# Side-chain chemistry at a minibinder interface with TusB

A protein surface that mixes hydrophobic side chains with charged groups and exposed backbone poses a double problem: a binder has to cover the nonpolar atoms while compensating any polar groups that it strips of water. Such a site was examined on the sulfurtransferase complex subunit TusB from a Candidatus Bathyarchaeota archaeon.

Target sequence: MLIILSKSPFVGDYASIFDMALRAVQKGEKVGVLHIHDSCTALTSDEYSKKLVDAGLNVYALKADCEARGLLKKIKKEVKIVDYQDWVKLVMDEYDRIVSWT

Starting minibinder sequence: MSSEEIENLKEEVGEFVRELKELFDKVIELAEEEGDEELVEKLSVIFYFGADLIYDKAKKEYYYSDVSLDDIKEIASAFYQAFERAYKKYQ

Folding the sequences together gives this model.
């Protein structure tokens, strides 16, 4: 399951998203969270990023949105920075189902 | 940026979205005929979400007169290649 997160998790219903992701991981599903737009700002938080990684989630951020916000050097090494072609491969090839959380 | 450059950007963005929509419509029809519901979902996510990204980029570049076609072309090219690959799968 690839979750596409566009709103900052600090503004939206983050708890519901995280619970859904954890339940899928507990069932043995591959789970990723792709951060785009303003959600990329959450990835400068060590607490937020560590919580996702420790839960067994693959953590992605769209390069263009991170660059636009000056975040690239502030994001943790565990976060996978992806360009637009990498994002298409994630959706098409690497995950079985996609959940958009706007 | 000149008025001519702005009009050329609008035309190029419009062309990329139109071409992407045409390919999307063809591939969705084929995927539905084949009963490939997973592919229908993935292509729909790519198209509608990609169109929103292209629109957001074009809006920002247009209003601030600091236009970079490279990002918009890169987005459209990546999605166009994905749709074209999916179309060939079912020809």
């Amino acid at each position: 399951m690839l979750i596409i997160l566009s709103k900052s998790p600090f503004v939206g219903d983050y708890a519901s998203i995280f619970d859904m992701a954890l339940r899928a991981v507990q069932k043995g599903e591959k789970v990723g969270v792709l951060h785009i737009h303003d959600s990329c700002t959450a990835l400068t938080s060590d607490e937020y990023s560590k919580k996702l990684v420790d839960a067994g989630l693959n953590v992605y951020a769209l390069k263009a949105d991170c660059e636009a916000r000056g975040l690239l050097k502030k994001i943790k090494k565990e976060v996978k920075i992806v360009d637009y072609q990498d994002w298409v491969k994630l959706v098409m090839d690497e995950y079985d189902r996609i959940v958009s959380w706007t | 940026m000149s008025s001519e450059e702005i009009e050329n950007l609008k035309e190029e963005v419009g062309e990329f979205v139109r071409e992407l929509k045409e390919l999307f419509d063809k591939v969705i029809e084929l995927a539905e005929e084949e009963g490939d519901e997973e592919l229908v979902e993935k292509l729909s996510v790519i198209f509608y979400f990609g169109a929103d990204l292209i629109y957001d980029k074009a809006k920002k570049e247009y209003y601030y007169s600091d236009v970079s076609l490279d990002d918009i072309k890169e987005i459209a090219s990546a999605f166009y290649q994905a749709f074209e690959r999916a179309y060939k799968k079912y020809q």

The 91-residue binder faced TusB with its second and third helices. A script chose the substitutions, and each variant was made from, and compared with, the best design so far, termed the working design. All structures and outcomes were computed, and none was measured.

## 1. Leu53→Gln

Bearing Leu53→Gln, the binder was predicted to bind much more strongly. Leucine in helix 2 had rested against target Trp87. Glutamine kept that contact, lay against target Tyr84, and hydrogen-bonded to both Tyr84 and Asp65. Its amide probably satisfied polar groups that leucine could not. This became the working design.

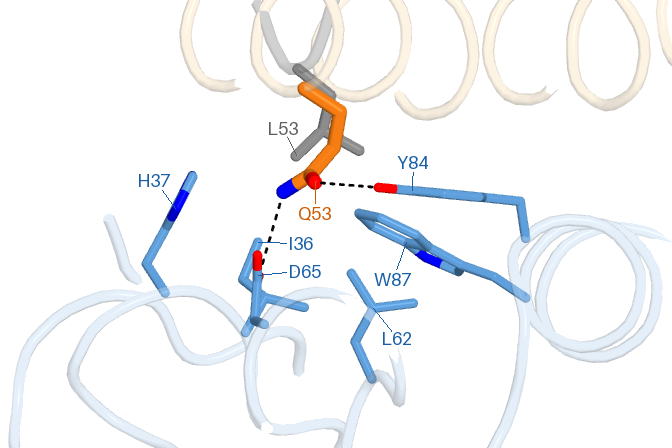
Leu53→Gln near target Asp65, Tyr84 and Trp87, with the old side chain gray, the new one orange and target residues blue. Dashes in these pictures mark polar contacts in a single prediction; only those that persist from model to model count as bonds in the text.

## 2. Lys42→Phe

Lys42→Phe was computed to be strongly affinity-reducing. The helix 2 lysine had hydrogen-bonded to the backbone of target Val91, Met92 and Tyr95 while leaning on the first two. With phenylalanine, no reliable binding arrangement emerged, plausibly because its ring cannot donate those bonds. Lysine was retained.

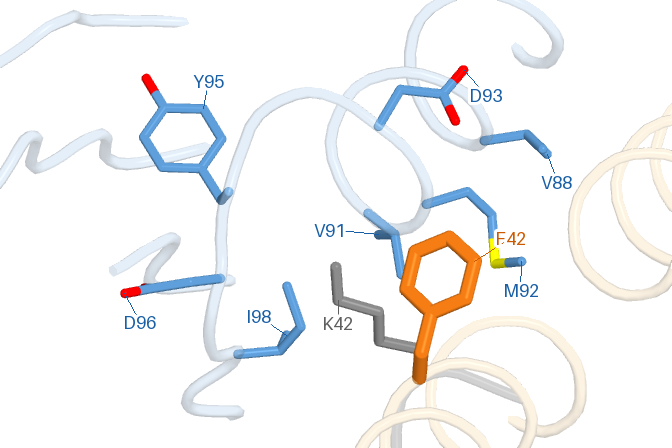
Lys42→Phe, overlaid on the earlier pose, near target Val91, Met92 and Tyr95.

## 3. Gln81→Leu

The Gln81→Leu variant, modelled with TusB, seemed a weaker binder. Glutamine in helix 3 had only grazed target Gln85, and leucine made no consistent contact. So marginal an interaction offered little explanation, and the variant was set aside.

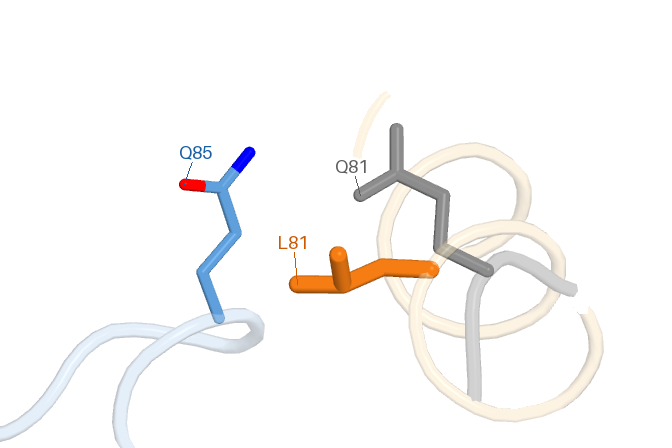
Gln81→Leu beside target Gln85.

## 4. Glu38→Asp

With Glu38→Asp, predicted engagement faded sharply. Either acid at this helix 2 position merely brushed target Asp96. Elsewhere, binder Ile46 gained contact with target Trp87, but binder Gln53, Asp56 and Phe79 lost their packing against target Trp87, His37 and Tyr84, respectively. The interface apparently shifted, for no evident local reason, and glutamate stayed.

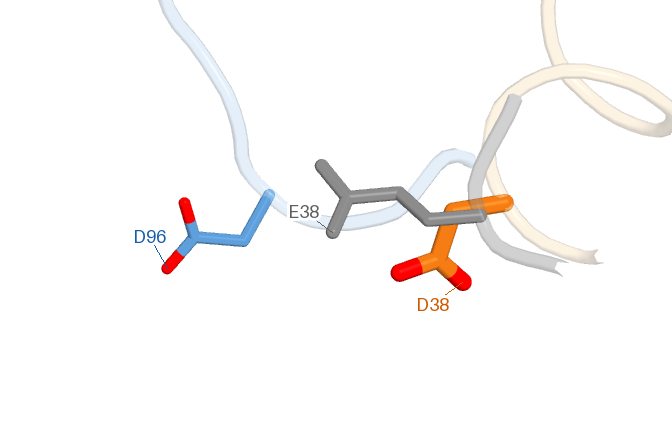
Glu38→Asp beside target Asp96.

## 5. Asp52→Gln

For Asp52→Gln, computed affinity fell far below that of the working design. The helix 2 aspartate had hydrogen-bonded to target His37, which glutamine scarcely touched. Binder Gln53 switched a hydrogen bond from target Asp65 to His37, and binder Asp56 lost its contact with that histidine. Aspartate, which was kept, may have organized this polar network.

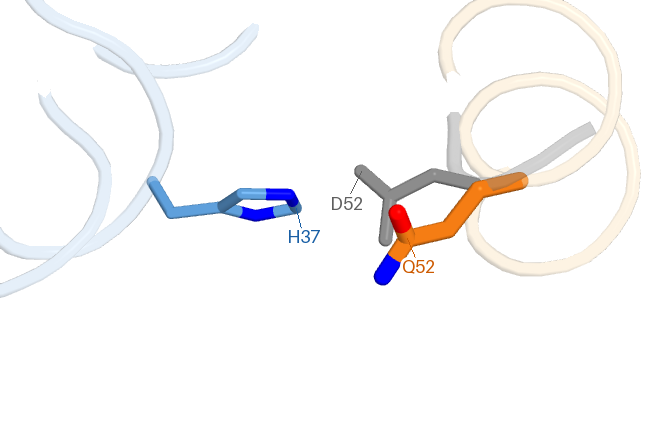
Asp52→Gln beside target His37.

## 6. Ala82→Tyr

The predicted consequence of Ala82→Tyr for complex formation was a large loss. Alanine in helix 3 had lightly touched target Val88 and Met92, whereas the tyrosine variant could not be placed with confidence and was discarded. The ring probably needed more room than was available.

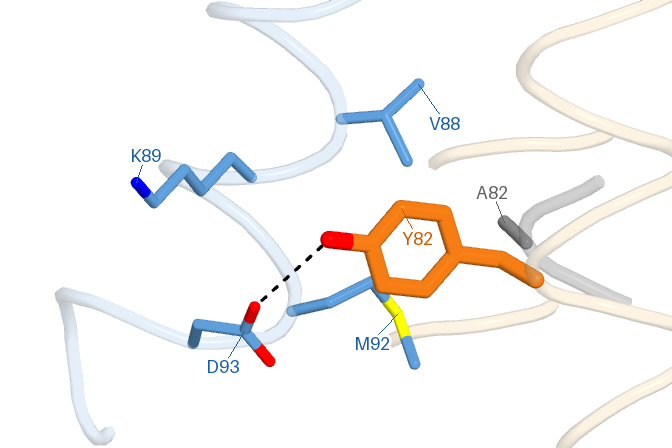
Ala82→Tyr near target Val88, Lys89, Met92 and Asp93.

## 7. Phe49→Thr

Carrying Phe49→Thr, the binder was expected to bind far less strongly. From helix 2, phenylalanine had contacted target Ile4, Ile36, Trp87, Ser100 and Thr102. Threonine reached only Trp87, and binder Val45 parted from target Val91. The short, branched side chain seemed unable to fill the space and was not adopted.

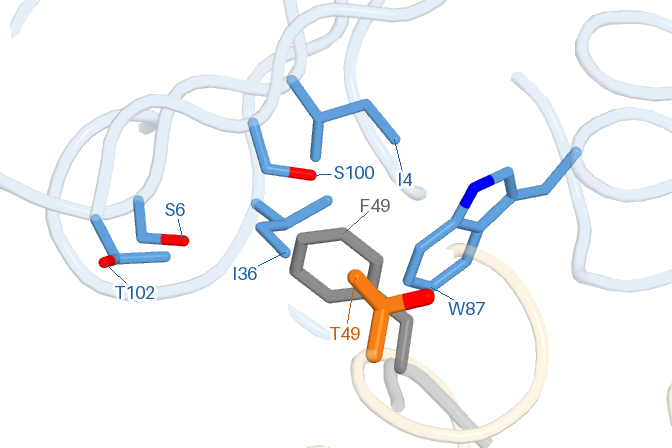
Phe49→Thr among target Ile4, Ile36, Trp87, Ser100 and Thr102.

## 8. Glu41→Lys/Lys42→Arg/Phe79→Ile/Arg85→Lys

Glu41→Lys/Lys42→Arg/Phe79→Ile/Arg85→Lys was predicted to be roughly affinity-neutral. In helix 2, Lys41 gained a hydrogen bond to the backbone of target Ile98, and Arg42 bonded to that of target Val91, Tyr95 and Asp96. In helix 3, Lys85 preserved the salt bridge to target Asp93, but Ile79 gave up nearly all of phenylalanine's contact with target Tyr84, Trp87 and Val88. Gains and losses may have cancelled, and the working design stood.

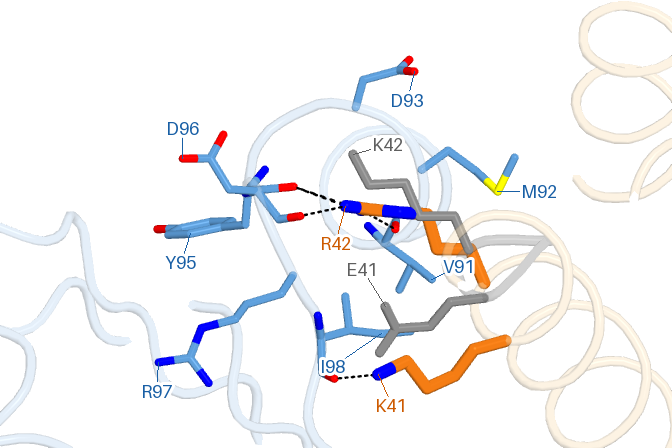
Lys42→Arg/Glu41→Lys near target Val91, Tyr95, Asp96 and Ile98.

## 9. Lys42→Val

In the model, the Lys42→Val variant appeared a much weaker binder. Like phenylalanine, valine yielded no dependable complex and was rejected. That both a large and a small hydrophobic residue fared badly suggested a need for a long donor reaching the target backbone.

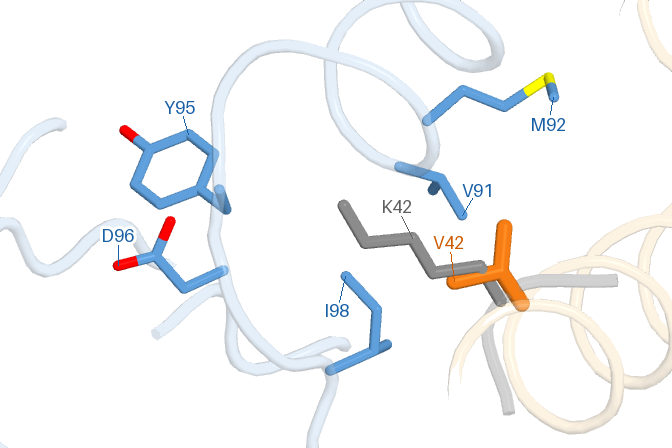
Lys42→Val near target Val91, Met92 and Tyr95.

## 10. Glu41→Tyr/Lys42→Gln/Ala78→Arg/Ala82→Val

With Glu41→Tyr/Lys42→Gln/Ala78→Arg/Ala82→Val, modelled engagement declined steeply, leaving no trustworthy pose. Removing the binder's lysine may have contributed, as may crowding where binder Ala78 had nestled against target Tyr84 and Gln85. The effects could not be separated, and none of the substitutions was kept.

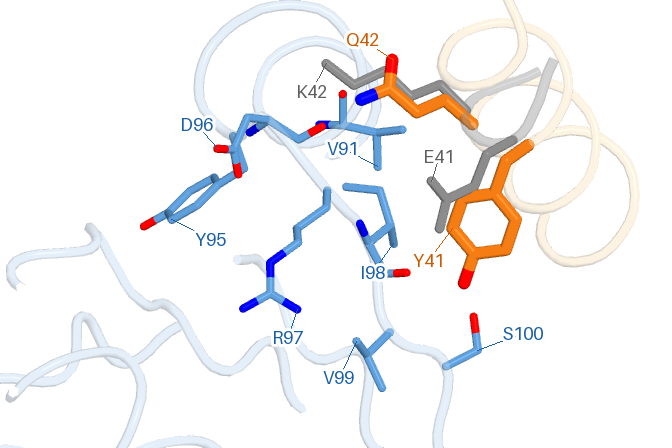
Lys42→Gln/Glu41→Tyr, overlaid on the earlier pose, near target Val91, Tyr95 and Ile98.

## 11. Phe49→His

For Phe49→His, predicted affinity increased relative to the working design. Histidine lost the packing against target Ile36 and Thr102 but still met Ile4 and Trp87, and it hydrogen-bonded to target Ser100. Unlike threonine, it offered polarity on a flat ring, which apparently suited this mixed surface. It was carried forward.

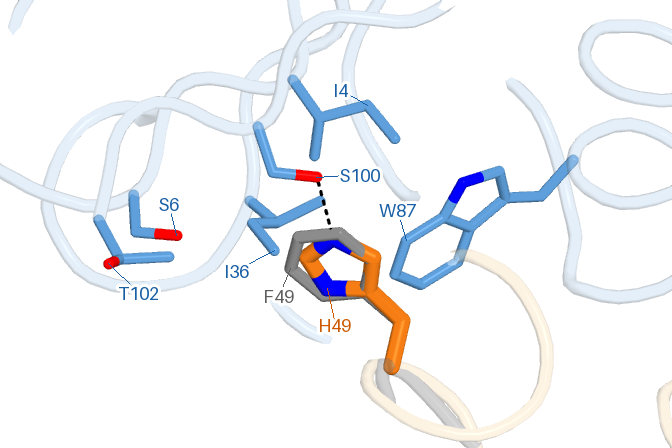
Phe49→His among target Ile4, Trp87 and Ser100.

## 12. Lys42→Gly/Asp52→Asn/Phe79→Arg/Ala82→Leu

Lys42→Gly/Asp52→Asn/Phe79→Arg/Ala82→Leu brought a large computed loss in complex formation, with no convincing placement on TusB. The set removed the lysine's donor group, altered the partner of target His37, introduced charge beside target Trp87 and added bulk near target Val88. No single cause could be assigned, and the design was dropped.

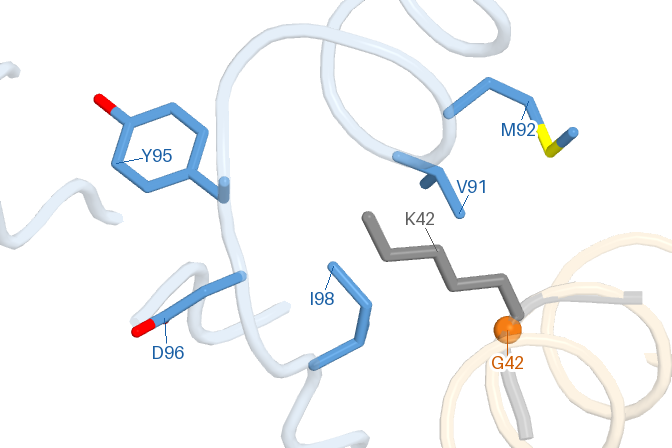
Lys42→Gly, overlaid on the earlier pose, near target Val91, Met92 and Tyr95.

## 13. Arg85→His

Bearing Arg85→His, the binder was predicted to bind much less strongly. Histidine replaced the salt bridge to target Asp93 with a hydrogen bond and touched target Met92. Despite new hydrogen bonds elsewhere, binder Gln53 and Phe79 lost contact with target Trp87. Since lysine had kept the bridge in design 8, length and positive charge probably mattered. Arginine remained.

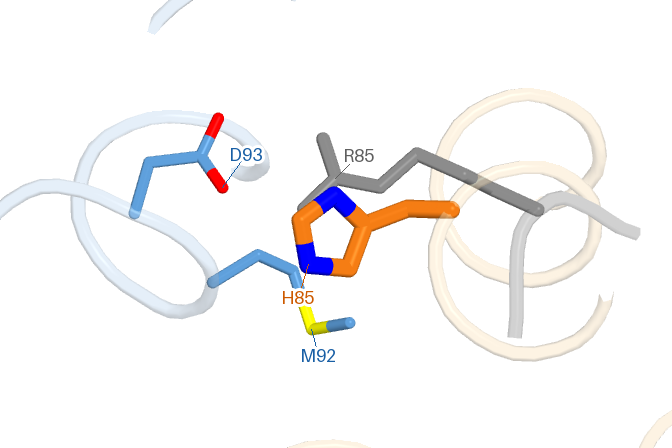
Arg85→His beside target Met92 and Asp93.

## 14. Glu7→Lys/Glu41→His/Glu61→Ala/Asp71→Leu

Glu7→Lys/Glu41→His/Glu61→Ala/Asp71→Leu was computed to be affinity-enhancing. Where glutamate had only skimmed target Ile98, His41 lay against it and bonded to its backbone. Leu71 in helix 3 made a new nonpolar contact with target Ala64. Binder positions 7 (helix 1) and 61 (helix 2) had no persistent target contact before or after. The new contacts were plausible contributors, although none was isolated, and all four substitutions entered the working design.

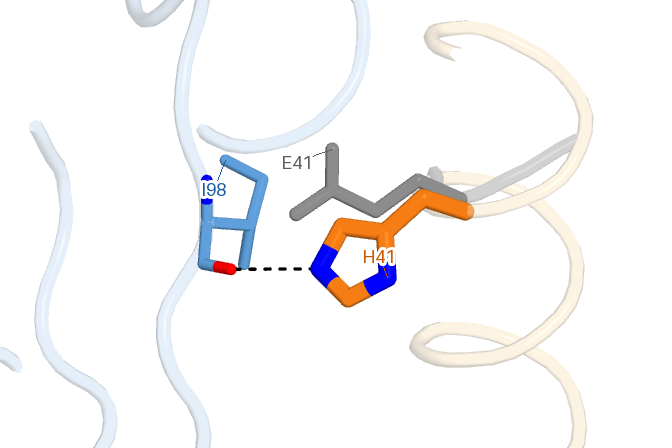
Glu41→His beside target Ile98.

## 15. Glu38→Trp/Gln53→Lys/Asp56→His/Phe79→Ile

The Glu38→Trp/Gln53→Lys/Asp56→His/Phe79→Ile variant, as modelled, seemed a far weaker binder. Binder Trp38 reached target Arg97, and binder Lys53 paired with target Asp65 and His37 but abandoned Tyr84 and Trp87. Binder residues 52 and 56 lost their interactions with target His37, while binder Ile79 hardly met the surface. The new contacts apparently did not repay these losses, and the set was rejected.

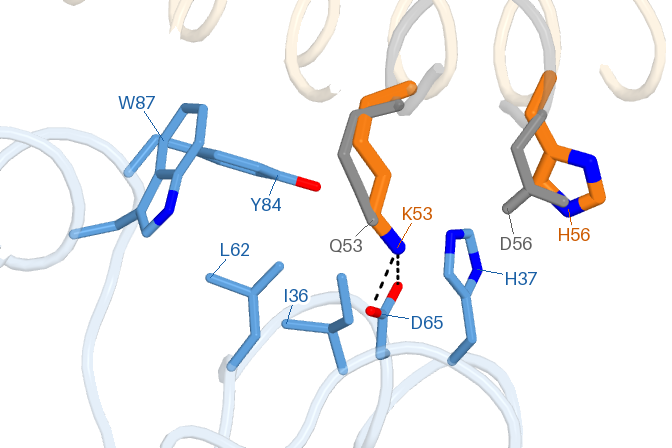
Gln53→Lys/Asp56→His near target His37, Asp65, Tyr84 and Trp87.

## 16. Lys60→Arg

With Lys60→Arg, predicted engagement remained about steady. Arginine in helix 2 added contact with target Ala68 but, like lysine, sat near the positive charge of target Arg69. Any repulsion presumably persisted, and lysine was retained.

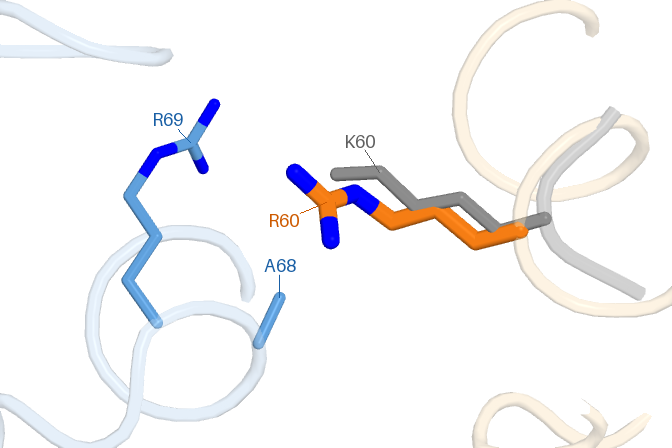
Lys60→Arg beside target Ala68 and Arg69.

## 17. Glu38→Arg

For Glu38→Arg, computed affinity approximately matched that of the working design. Arginine made fuller contact with target Asp96 but formed no salt bridge. Charge alone therefore seemed a poor guide to this position, and the substitution was not adopted.

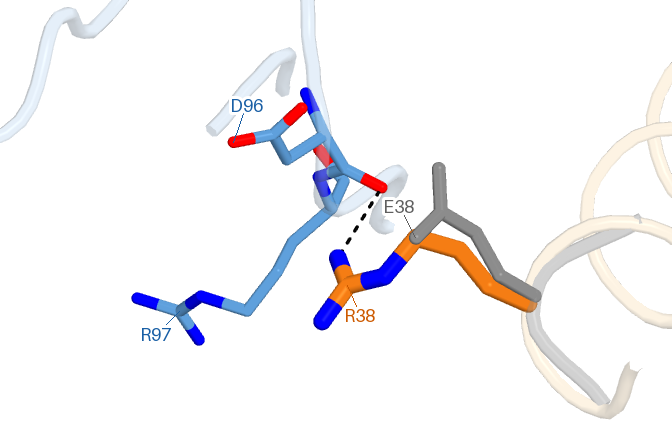
Glu38→Arg beside target Asp96 and Arg97.

## The final design and the preferences of the site

Design 14 was the best overall, carrying Glu7→Lys/Glu41→His/Phe49→His/Leu53→Gln/Glu61→Ala/Asp71→Leu. Its interface was confidently modelled, and its predicted binding far exceeded that of the starting design.

Final sequence: MSSEEIKNLKEEVGEFVRELKELFDKVIELAEEEGDEELVHKLSVIFYHGADQIYDKAKKAYYYSDVSLDLIKEIASAFYQAFERAYKKYQ

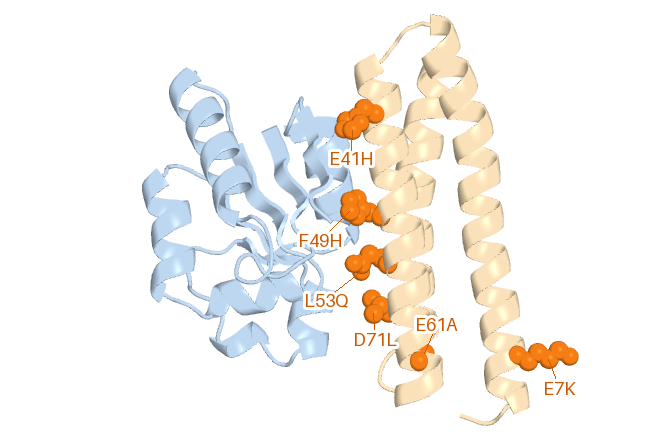
The final complex, with TusB pale blue, the binder pale orange and side chains that differ from the start as orange spheres.

Along binder helix 2, the predictions favored side chains that combined packing with hydrogen bonding: a long cationic donor at 42 for the backbone of target Val91 and Tyr95, a ring at 49, preferably histidine, for target Trp87 and Ser100, and glutamine at 53 for target Asp65 and Tyr84. Aspartate at 52 was preferred opposite target His37. Binder Leu43, Val45 and Ile46 supplied nonpolar contact but were never varied.

Along helix 3, they favored a small residue at 82 and a long positive one at 85, opposite target Asp93. Support for binder His41, Leu71, Ala78 and Phe79 came only from combined substitutions. The predictions argued against hydrophobic replacements at 42, threonine at 49, glutamine at 52, a bulky ring at 82 and histidine at 85, and, for less evident reasons, against aspartate at 38 and leucine at 81.